The target is TorD from Salmonella enterica, a molecular chaperone that helps the enzyme trimethylamine N-oxide reductase mature. The binding site combines helical surfaces with a short exposed strand and its flanking loops.

Target sequence: MIKQPALAQEQYACVYAWLALLEQKIAALSLRQDAQLELAADFCGLFLMTDKKSALPYASQYPQQEPGMIKHLLLEAGMEVNDDFKEPADHLAIYLELLSHLHFSLGESFQQRRMNKLRQKTLSSLLEWLPEFTNNCLKHDPYGFYAALSQLLLAIVRFDDGKEDLSIVAVE

Starting nanobody sequence: EVQLQASGGGLVQAGGSLRLSCAASRSLSSFPIMGWYRQAPGKQRELVASIGRLALKFYPDSVKGRFAISRDNAENTVYLQMNSLKPEDTAVYYCNTIDFGGQQFWGQGTQVTVSS

Here is the predicted structure of the unmutated complex.
């Protein structure tokens, strides 16, 4: 059994801190009479409006070393985009659902090892632009709910990236 | 707790088609991924299709182009359309899902038999 407790502990500390912040933001919303409308307006301004005070959730909106890598990753992983999904194939949702599919691969077969390498490549591709996306959320989210959520997401993705051989190091 | 009810199996000639159904006892919005597995006698259970809540479907090469997974949220049902069936597709087919807490749920199997 081989573990990296110091690195994992720092990553857990980050995740729990962001979860505590999110819980407090949700609690504060329960005291507002129009919280649903306020959150919907913030969502539209951040993620749907094409202006300089947005944080559009597509990789093509941000500088990348390897543009278009997500298309290659989807093909390599054997994935098809649903016909009723109306966003571009480089949308954040695509990355997250791909990672979800790759994580549900279990065992140590050759296919599972291949899926773990695809997970690592997907995390690297996402991390080329996710930090700038989350920074834009911090700058432009008026209430800060989506900013806190995006920071939690970034922390989780960085934690996942730090566990490069999950299928190999898991002993229990 | 969720109950999954799989149905639609049967005997079919090679080249034929079948449609499997998996009805869930609660809203499909509770499940980030749902899938179909199969197990032939003496073989390990294998994934043959999965569908994400939002954007992505997966098929292994052995069934890609022949099988199609879909969701009907109004009916709380996931379907597997199986076309161009081959004798090697003969197996017990199981639907499964995972909730947001990571707990897996399995349906009862439905037998698919493809005669040559």
């Amino acid at each position: 059994m081989i573990k990296q407790p110091a690195l994992a502990q720092e990553q857990y500390a980050c995740v729990y801190a962001w979860l505590a912040l999110l819980e407090q933001k949700i609690a504060a919303l329960s005291l507002r009479q129009d919280a649903q409308l306020e959150l919907a307006a913030d969502f539209c301004g951040l993620f749907l409006m094409t202006d300089k005070k947005s944080a559009l959730p597509y990789a093509s909106q941000y500088p990348q070393q390897e543009p278009g890598m997500i298309k290659h990753l989807l093909l390599e992983a054997g994935m098809e985009v649903n016909d009723d999904f109306k966003e571009p194939a480089d949308h954040l949702a695509i990355y997250l659902e791909l990672l979800s599919h790759l994580h549900f691969s279990l065992g140590e077969s050759f296919q599972q090892r291949r899926m773990n390498k695809l997970r690592q490549k997907t995390l690297s591709s996402l991390l080329e632009w996710l930090p700038e996306f989350t920074n834009n959320c911090l700058k432009h989210d008026p209430y800060g709910f989506y900013a806190a959520l995006s920071q939690l997401l970034l922390a989780i993705v960085r934690f996942d990236d730090g566990k490069e051989d999950l299928s190999i190091v898991a002993v229990e | 707790e969720v109950q999954l009810q799989a149905s639609g199996g049967g005997l079919v000639q090679a080249g034929g088609s079948l449609r499997l159904s998996c009805a869930a006892s609660r809203s499909l919005s509770s499940f980030p991924i749902m899938g179909w597995y199969r197990q032939a006698p003496g073989k390990q259970r294998e994934l043959v299709a999965s569908i994400g809540r939002l954007a992505l479907k997966f098929y292994p090469d052995s069934v890609k182009g022949r099988f199609a997974i879909s969701r009907d949220n109004a009916e709380n049902t996931v379907y597997l359309q199986m076309n161009s069936l081959k004798p090697e597709d003969t197996a017990v087919y199981y639907c499964n899902t995972i909730d947001f807490g990571g707990q897996q749920f399995w349906g009862q199997g439905t037998q698919v038999t493809v005669s040559s």

Numbering runs sequentially along each chain, not by an antibody scheme. The nanobody's CDR2 loop lies along TorD's strand, Met79 to Val81, and against helical Glu97, while CDR1 and CDR3 reach TorD's Phe104. Every substitution is in the nanobody, and the starting design serves as the first lead. All structures and outcomes here are model predictions, untested by experiment.

## Candidate 1: Tyr59→Lys

With Tyr59→Lys, the modelled interaction is essentially unchanged. This CDR2 position still rests against TorD's Glu80, adding a salt bridge to it and a backbone hydrogen bond to Gly78. The new bonds may only repay the cost of shedding water, and Tyr59 stays.

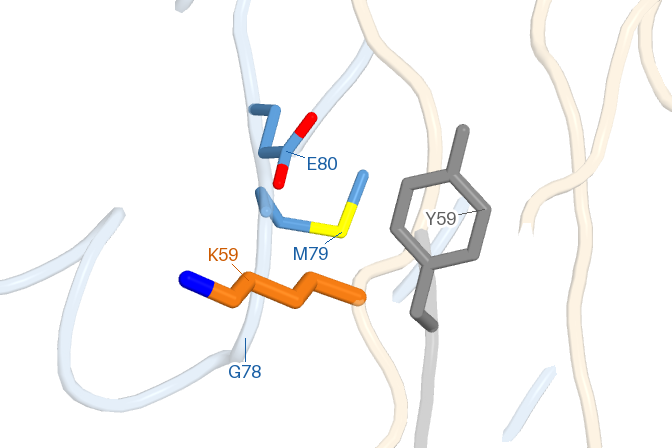
Tyr59→Lys beside Gly78, Met79 and Glu80, with the old side chain gray, the new one orange and target residues blue. Each close-up shows one of several predicted models, with close polar atoms joined by dashes; the text follows the consensus of the predictions, so the two can differ.

## Candidate 2: Leu56→Phe

Leu56→Phe makes the modelled interaction much weaker. The CDR2 leucine nestles among TorD's Leu74, Met79, Val81, Glu97 and Leu98, whereas the variant cannot be placed reliably. A rigid ring is probably too bulky for this largely hydrophobic pocket.

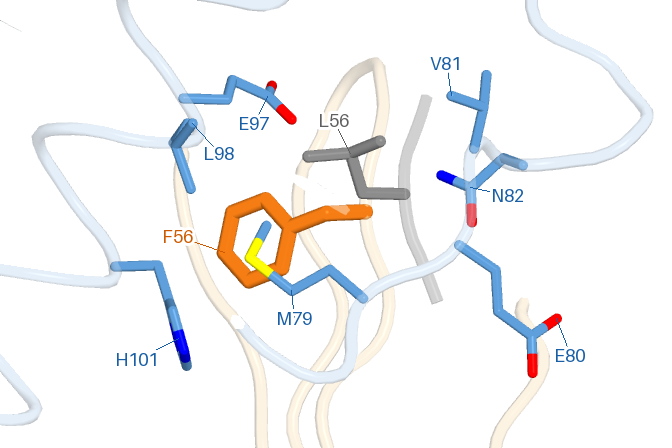
Leu56→Phe with target residues including Met79, Val81, Glu97 and Leu98.

## Candidate 3: Lys57→Leu

After Lys57→Leu, the modelled interaction gets stronger, and this candidate becomes the current lead. Both side chains lie against TorD's Asn82, with the backbone bonded to Glu80, while the nanobody's Leu54 loses a hydrogen bond to Asn82. These contacts do not explain the gain.

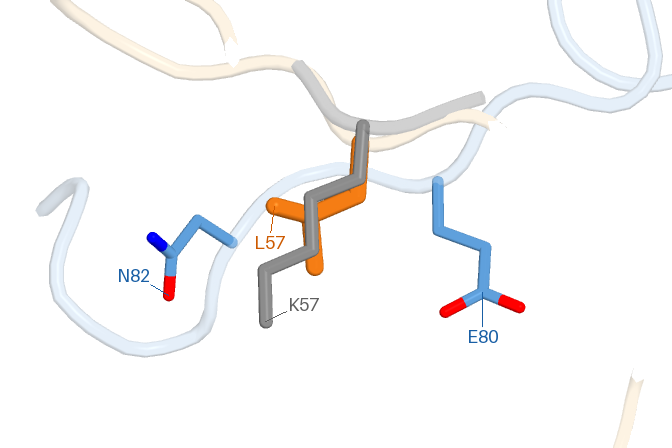
Lys57→Leu next to TorD's Glu80 and Asn82.

## Candidate 4: Ala55→Gly + Phe58→Tyr + Gln104→Arg

Together, Ala55→Gly + Phe58→Tyr + Gln104→Arg leave the modelled interaction much weaker. In CDR2, Gly55 lacks the methyl group that touched TorD's Phe85, and Tyr58 trades the target's Gly78 and His101 for Ala77 and Met115. In CDR3, Arg104 gains a salt bridge to TorD's Glu108. The altered CDR2 packing may outweigh that gain, but no single substitution can be blamed.

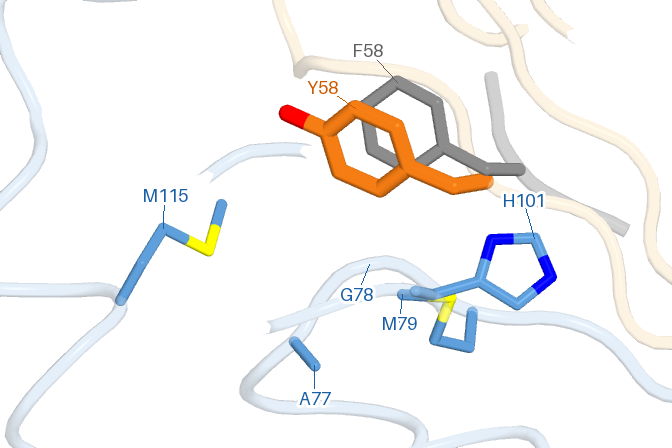
Phe58→Tyr among TorD's Ala77, Gly78, Met79, His101 and Met115.

## Candidate 5: Pro32→Ile

Pro32→Ile leaves the modelled interaction about the same. The CDR1 proline has no lasting contact, while isoleucine reaches TorD's Phe104. The nanobody's Ile33 already covers that ring, so the addition may be redundant. The current lead keeps proline.

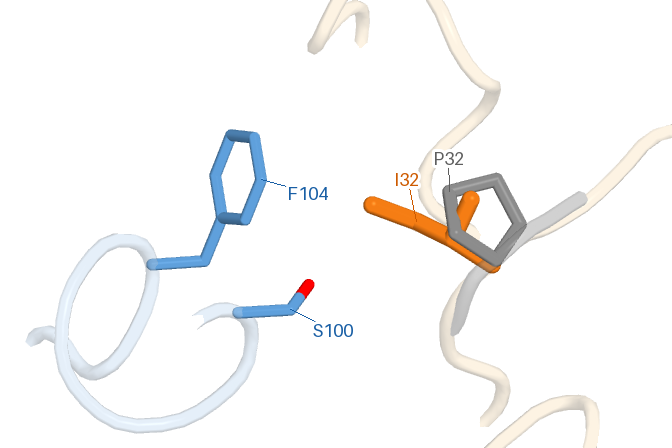
Pro32→Ile near TorD's Ser100 and Phe104.

## Candidate 6: Leu54→Ala + Leu56→Pro + Leu57→Tyr

Under Leu54→Ala + Leu56→Pro + Leu57→Tyr, the modelled interaction weakens sharply. No dependable binding arrangement emerges. The three leucines had supplied pocket packing and backbone bonds to TorD's Glu97 and Glu80. Proline has no amide hydrogen to donate and could distort the loop, although its effect is not isolated.

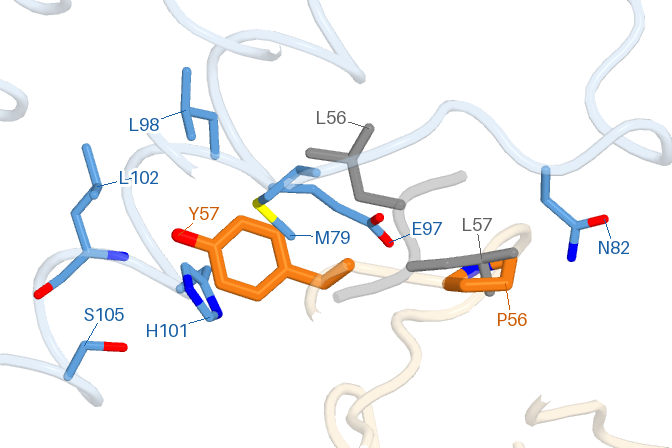
Leu56→Pro + Leu57→Tyr, overlaid on the earlier design's pose, near TorD's Met79, Asn82, Glu97 and Leu98.

## Candidate 7: Ile33→Lys + Leu54→Ile + Gln104→Arg

Ile33→Lys + Leu54→Ile + Gln104→Arg makes the modelled interaction stronger, and all three are carried forward. Lys33 exchanges packing on TorD's Phe104 for a hydrogen bond to His101. Ile54 adds contact with the target's Phe85 and Ala93, and Arg104 pairs with its Glu108. The nanobody's framework Tyr37 also bonds to Glu108, and its Tyr59 backbone to Gly78. The credit belongs to the set as a whole.

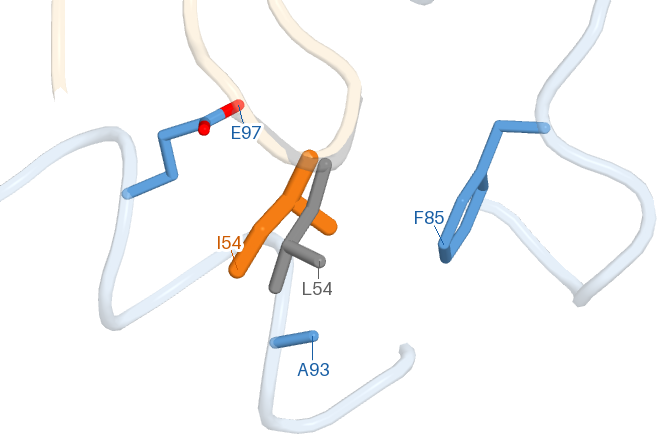
Leu54→Ile beside TorD's Phe85, Ala93 and Glu97.

## Candidate 8: Leu56→Gly

The substitution Leu56→Gly greatly weakens the modelled interaction. The backbone bond to TorD's Glu97 survives, but all side-chain packing in the pocket disappears, as does the bond from the nanobody's Tyr59 to Gly78. Alongside the phenylalanine result, this suggests a pocket that needs filling but has limited room.

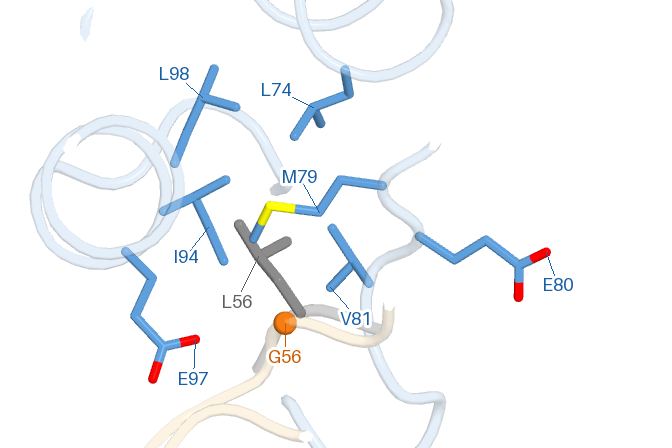
Leu56→Gly amid TorD's Leu74, Met79, Val81, Ile94, Glu97 and Leu98.

## Candidate 9: Phe58→Val

With Phe58→Val, the modelled interaction gets weaker. The phenyl ring spans TorD's Ala77, Gly78, Met79 and His101, while valine reaches only Met79. The nanobody's Tyr37 and Tyr59 also lose their hydrogen bonds to the target, suggesting that the ring helps seat the surrounding interface.

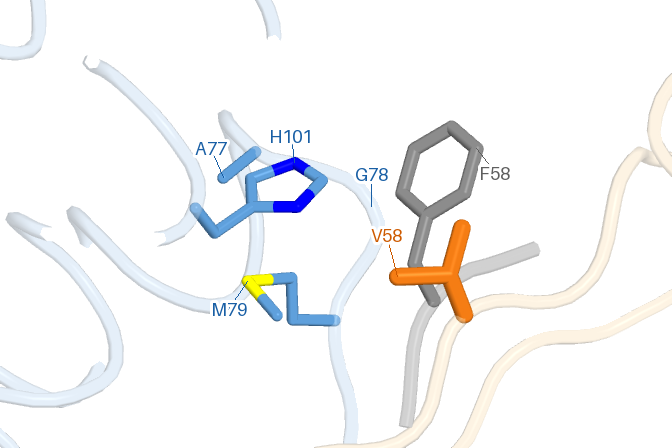
Phe58→Val with TorD's Ala77, Gly78, Met79 and His101.

## Candidate 10: Pro32→Ile

On the current lead, Pro32→Ile strengthens the modelled interaction and is adopted. Proline only grazes TorD's Glu97, whereas isoleucine again meets its Phe104. Context plausibly explains the difference from candidate 5: with lysine now at nanobody position 33, Ile32 restores hydrophobic cover that CDR1 had given up.

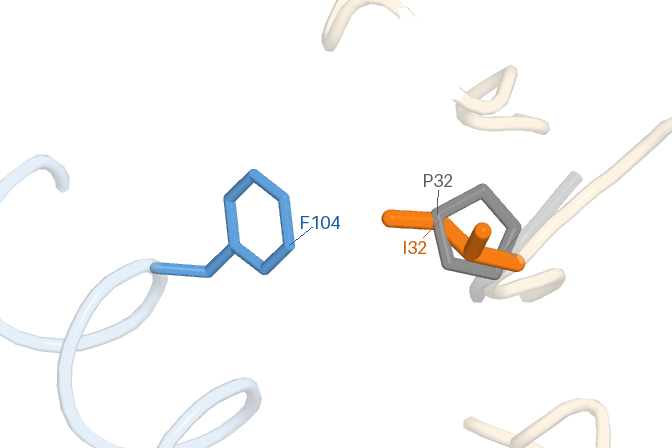
Pro32→Ile beside TorD's Phe104.

## Candidate 11: Phe58→Leu

Phe58→Leu yields a weaker modelled interaction. Leucine keeps TorD's Gly78 and Met79 but misses Ala77 and His101, and the nanobody's Tyr37 and Tyr59 again lose their hydrogen bonds. Hydrophobic character alone seems a poor replacement for a broad, flat ring.

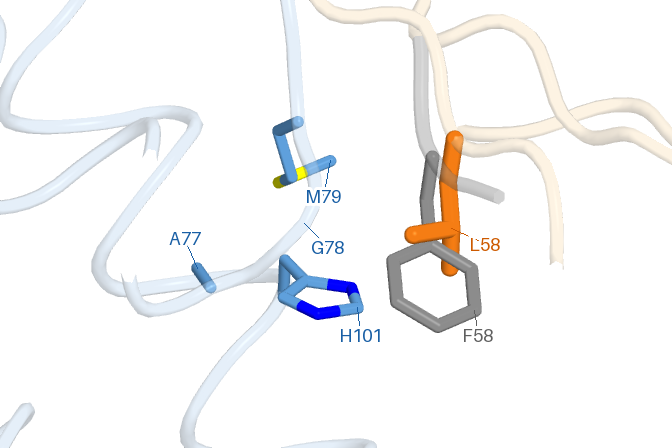
Phe58→Leu against TorD's Ala77, Gly78, Met79 and His101.

## Candidate 12: Ala55→Tyr + Leu56→Tyr + Phe58→His

For Ala55→Tyr + Leu56→Tyr + Phe58→His, the modelled interaction is far weaker. The nanobody shifts: Tyr56 leaves the pocket for TorD's Glu80 and Asn82, Tyr55 lies on Met79 and Glu97, and His58 makes only a backbone bond to Gly78. CDR2 loses its backbone bonds to Glu97, probably because the enlarged loop no longer fits its original seat.

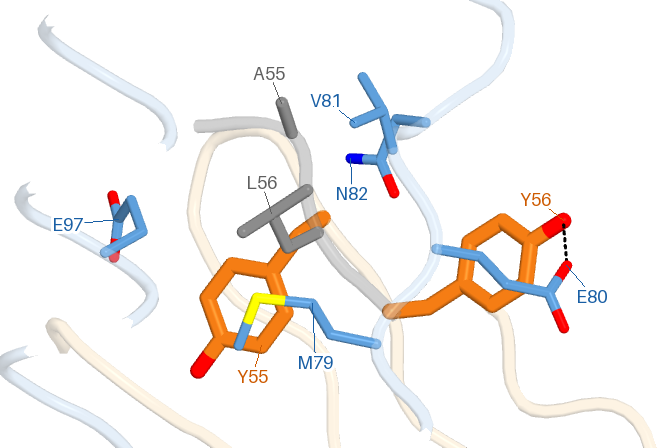
Ala55→Tyr + Leu56→Tyr near TorD's Met79, Glu80, Asn82 and Glu97, with the old binder overlaid on the new pose.

## Candidate 13: Arg104→Tyr

Arg104→Tyr makes little difference to the modelled interaction. The salt bridge to TorD's Glu108 gives way to a hydrogen bond, with packing against that residue and the target's Phe104. A positive charge thus appears dispensable here, though the current lead retains arginine.

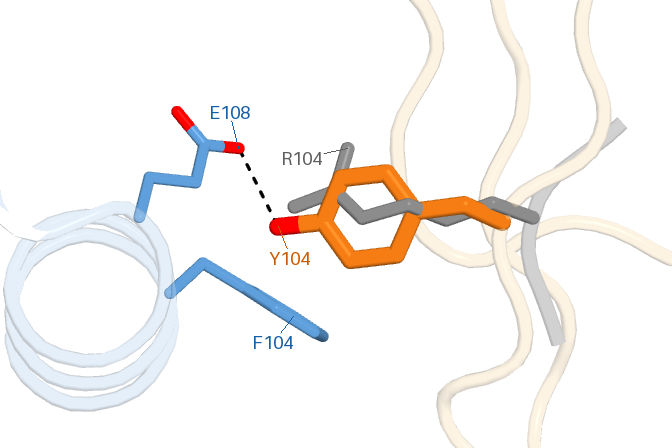
Arg104→Tyr facing TorD's Phe104 and Glu108.

## Candidate 14: Phe58→Met

After Phe58→Met, the modelled interaction is much weaker. Methionine reaches TorD's Met79 and His101 but neither Ala77 nor Gly78, and the nanobody's Tyr59 loses its bond to Gly78. A slender, flexible chain apparently cannot support this edge of the site.

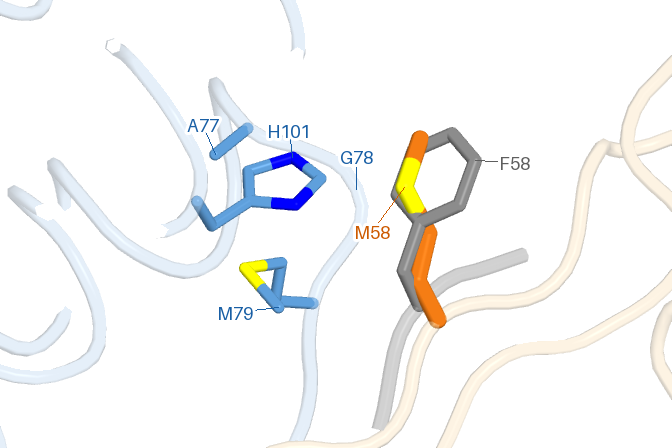
Phe58→Met among TorD's Ala77, Gly78, Met79 and His101.

## Candidate 15: Arg104→Glu

The modelled interaction gets weaker with Arg104→Glu. The salt bridge to TorD's Glu108 vanishes, and no stable contact replaces it. Arginine and tyrosine can both donate a hydrogen bond to that carboxylate, whereas glutamate is likely to be repelled.

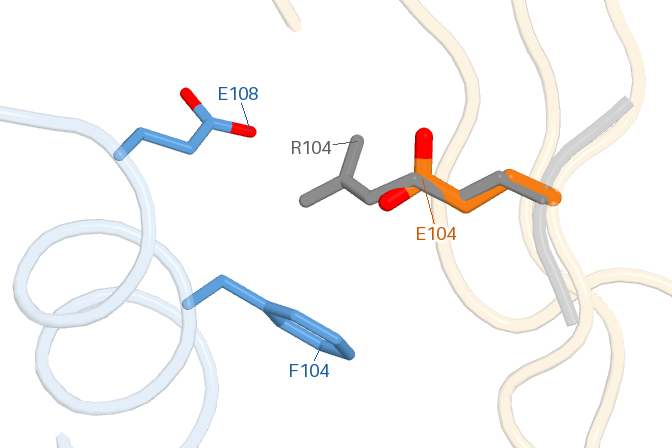
Arg104→Glu near TorD's Phe104 and Glu108.

## Candidate 16: Phe58→Ile

Phe58→Ile weakens the modelled interaction considerably. Like methionine, isoleucine touches only TorD's Met79 and His101, and the hydrogen bonds from the nanobody's Tyr37 and Tyr59 are lost. Ring shape again seems important, although the contacts do not explain why these two fare worse than valine.

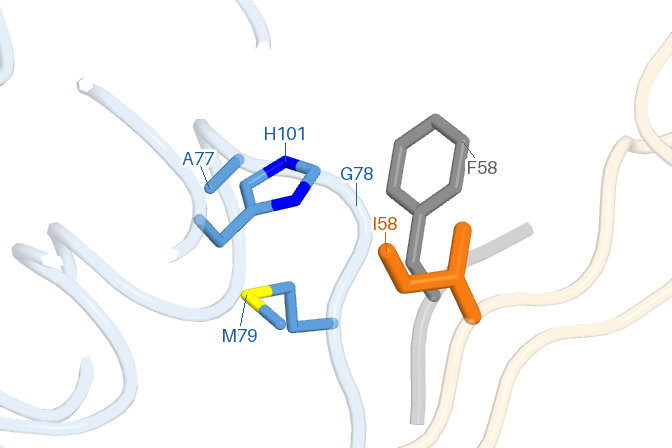
Phe58→Ile beside TorD's Ala77, Gly78, Met79 and His101.

## Candidate 17: Lys33→Glu + Ile54→Val + Ala55→Gly

Lys33→Glu + Ile54→Val + Ala55→Gly gives a weaker modelled interaction. Glu33 still bonds to TorD's His101, and Val54 still meets Phe85 and Glu97 while adding Ala93, but Gly55 loses Phe85. A more flexible loop or an extra negative charge near an acidic surface could be responsible; the effects cannot be separated.

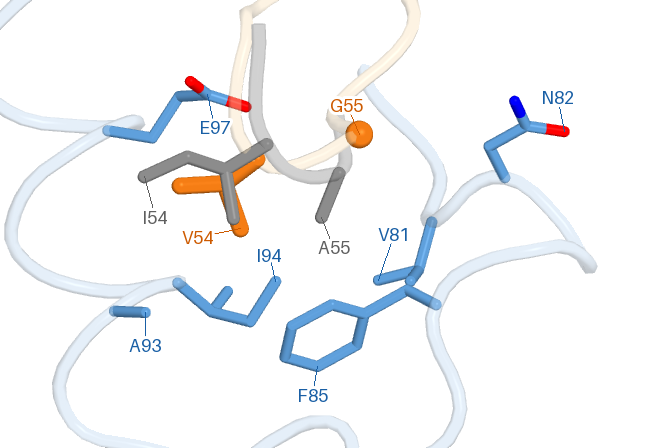
Ile54→Val + Ala55→Gly near TorD's Asn82, Phe85, Ala93 and Glu97.

## The resulting design

Candidate 10 is the best overall, carrying Pro32→Ile + Ile33→Lys + Leu54→Ile + Lys57→Leu + Gln104→Arg. Its modelled interaction is much stronger than the starting design's, and its interface is predicted with confidence.

Final sequence: EVQLQASGGGLVQAGGSLRLSCAASRSLSSFIKMGWYRQAPGKQRELVASIGRIALLFYPDSVKGRFAISRDNAENTVYLQMNSLKPEDTAVYYCNTIDFGGQRFWGQGTQVTVSS

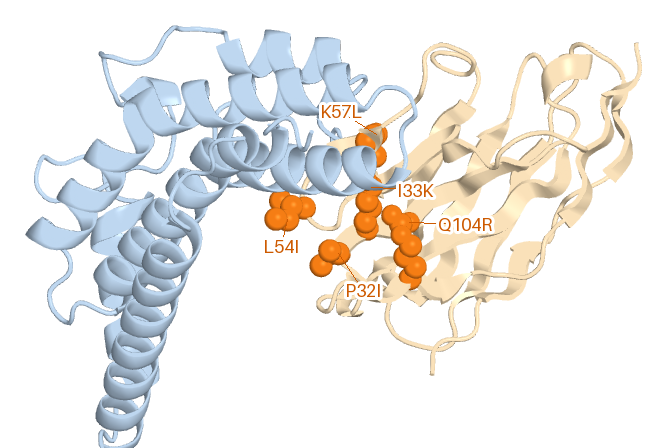
The final complex, with TorD pale blue, the nanobody pale orange and side chains that differ from the start as orange spheres.

The predictions favor a CDR2 whose backbone bonds to TorD's Gly78, Glu80, Asn82 and Glu97, anchored by two side chains. Nanobody position 56 suits leucine, which fills the hydrophobic pocket, and position 58 suits phenylalanine, which spans the target's Ala77 to Met79 and His101. Around these anchors, the models prefer leucine at 57 and accommodate small or branched nonpolar residues, Ala55 and Ile54, against TorD's Phe85.

Beyond CDR2, they favor Ile32 on the target's Phe104 when Lys33 bonds to His101, and arginine or tyrosine at nanobody position 104, joining Tyr37 at TorD's Glu108. They disfavor emptying or overfilling the pocket at 56, replacing the ring at 58 with a nonaromatic chain, and placing an acid opposite Glu108. Glycine at 55 and wholesale changes to CDR2 also look unfavorable, though that evidence comes only from combined substitutions.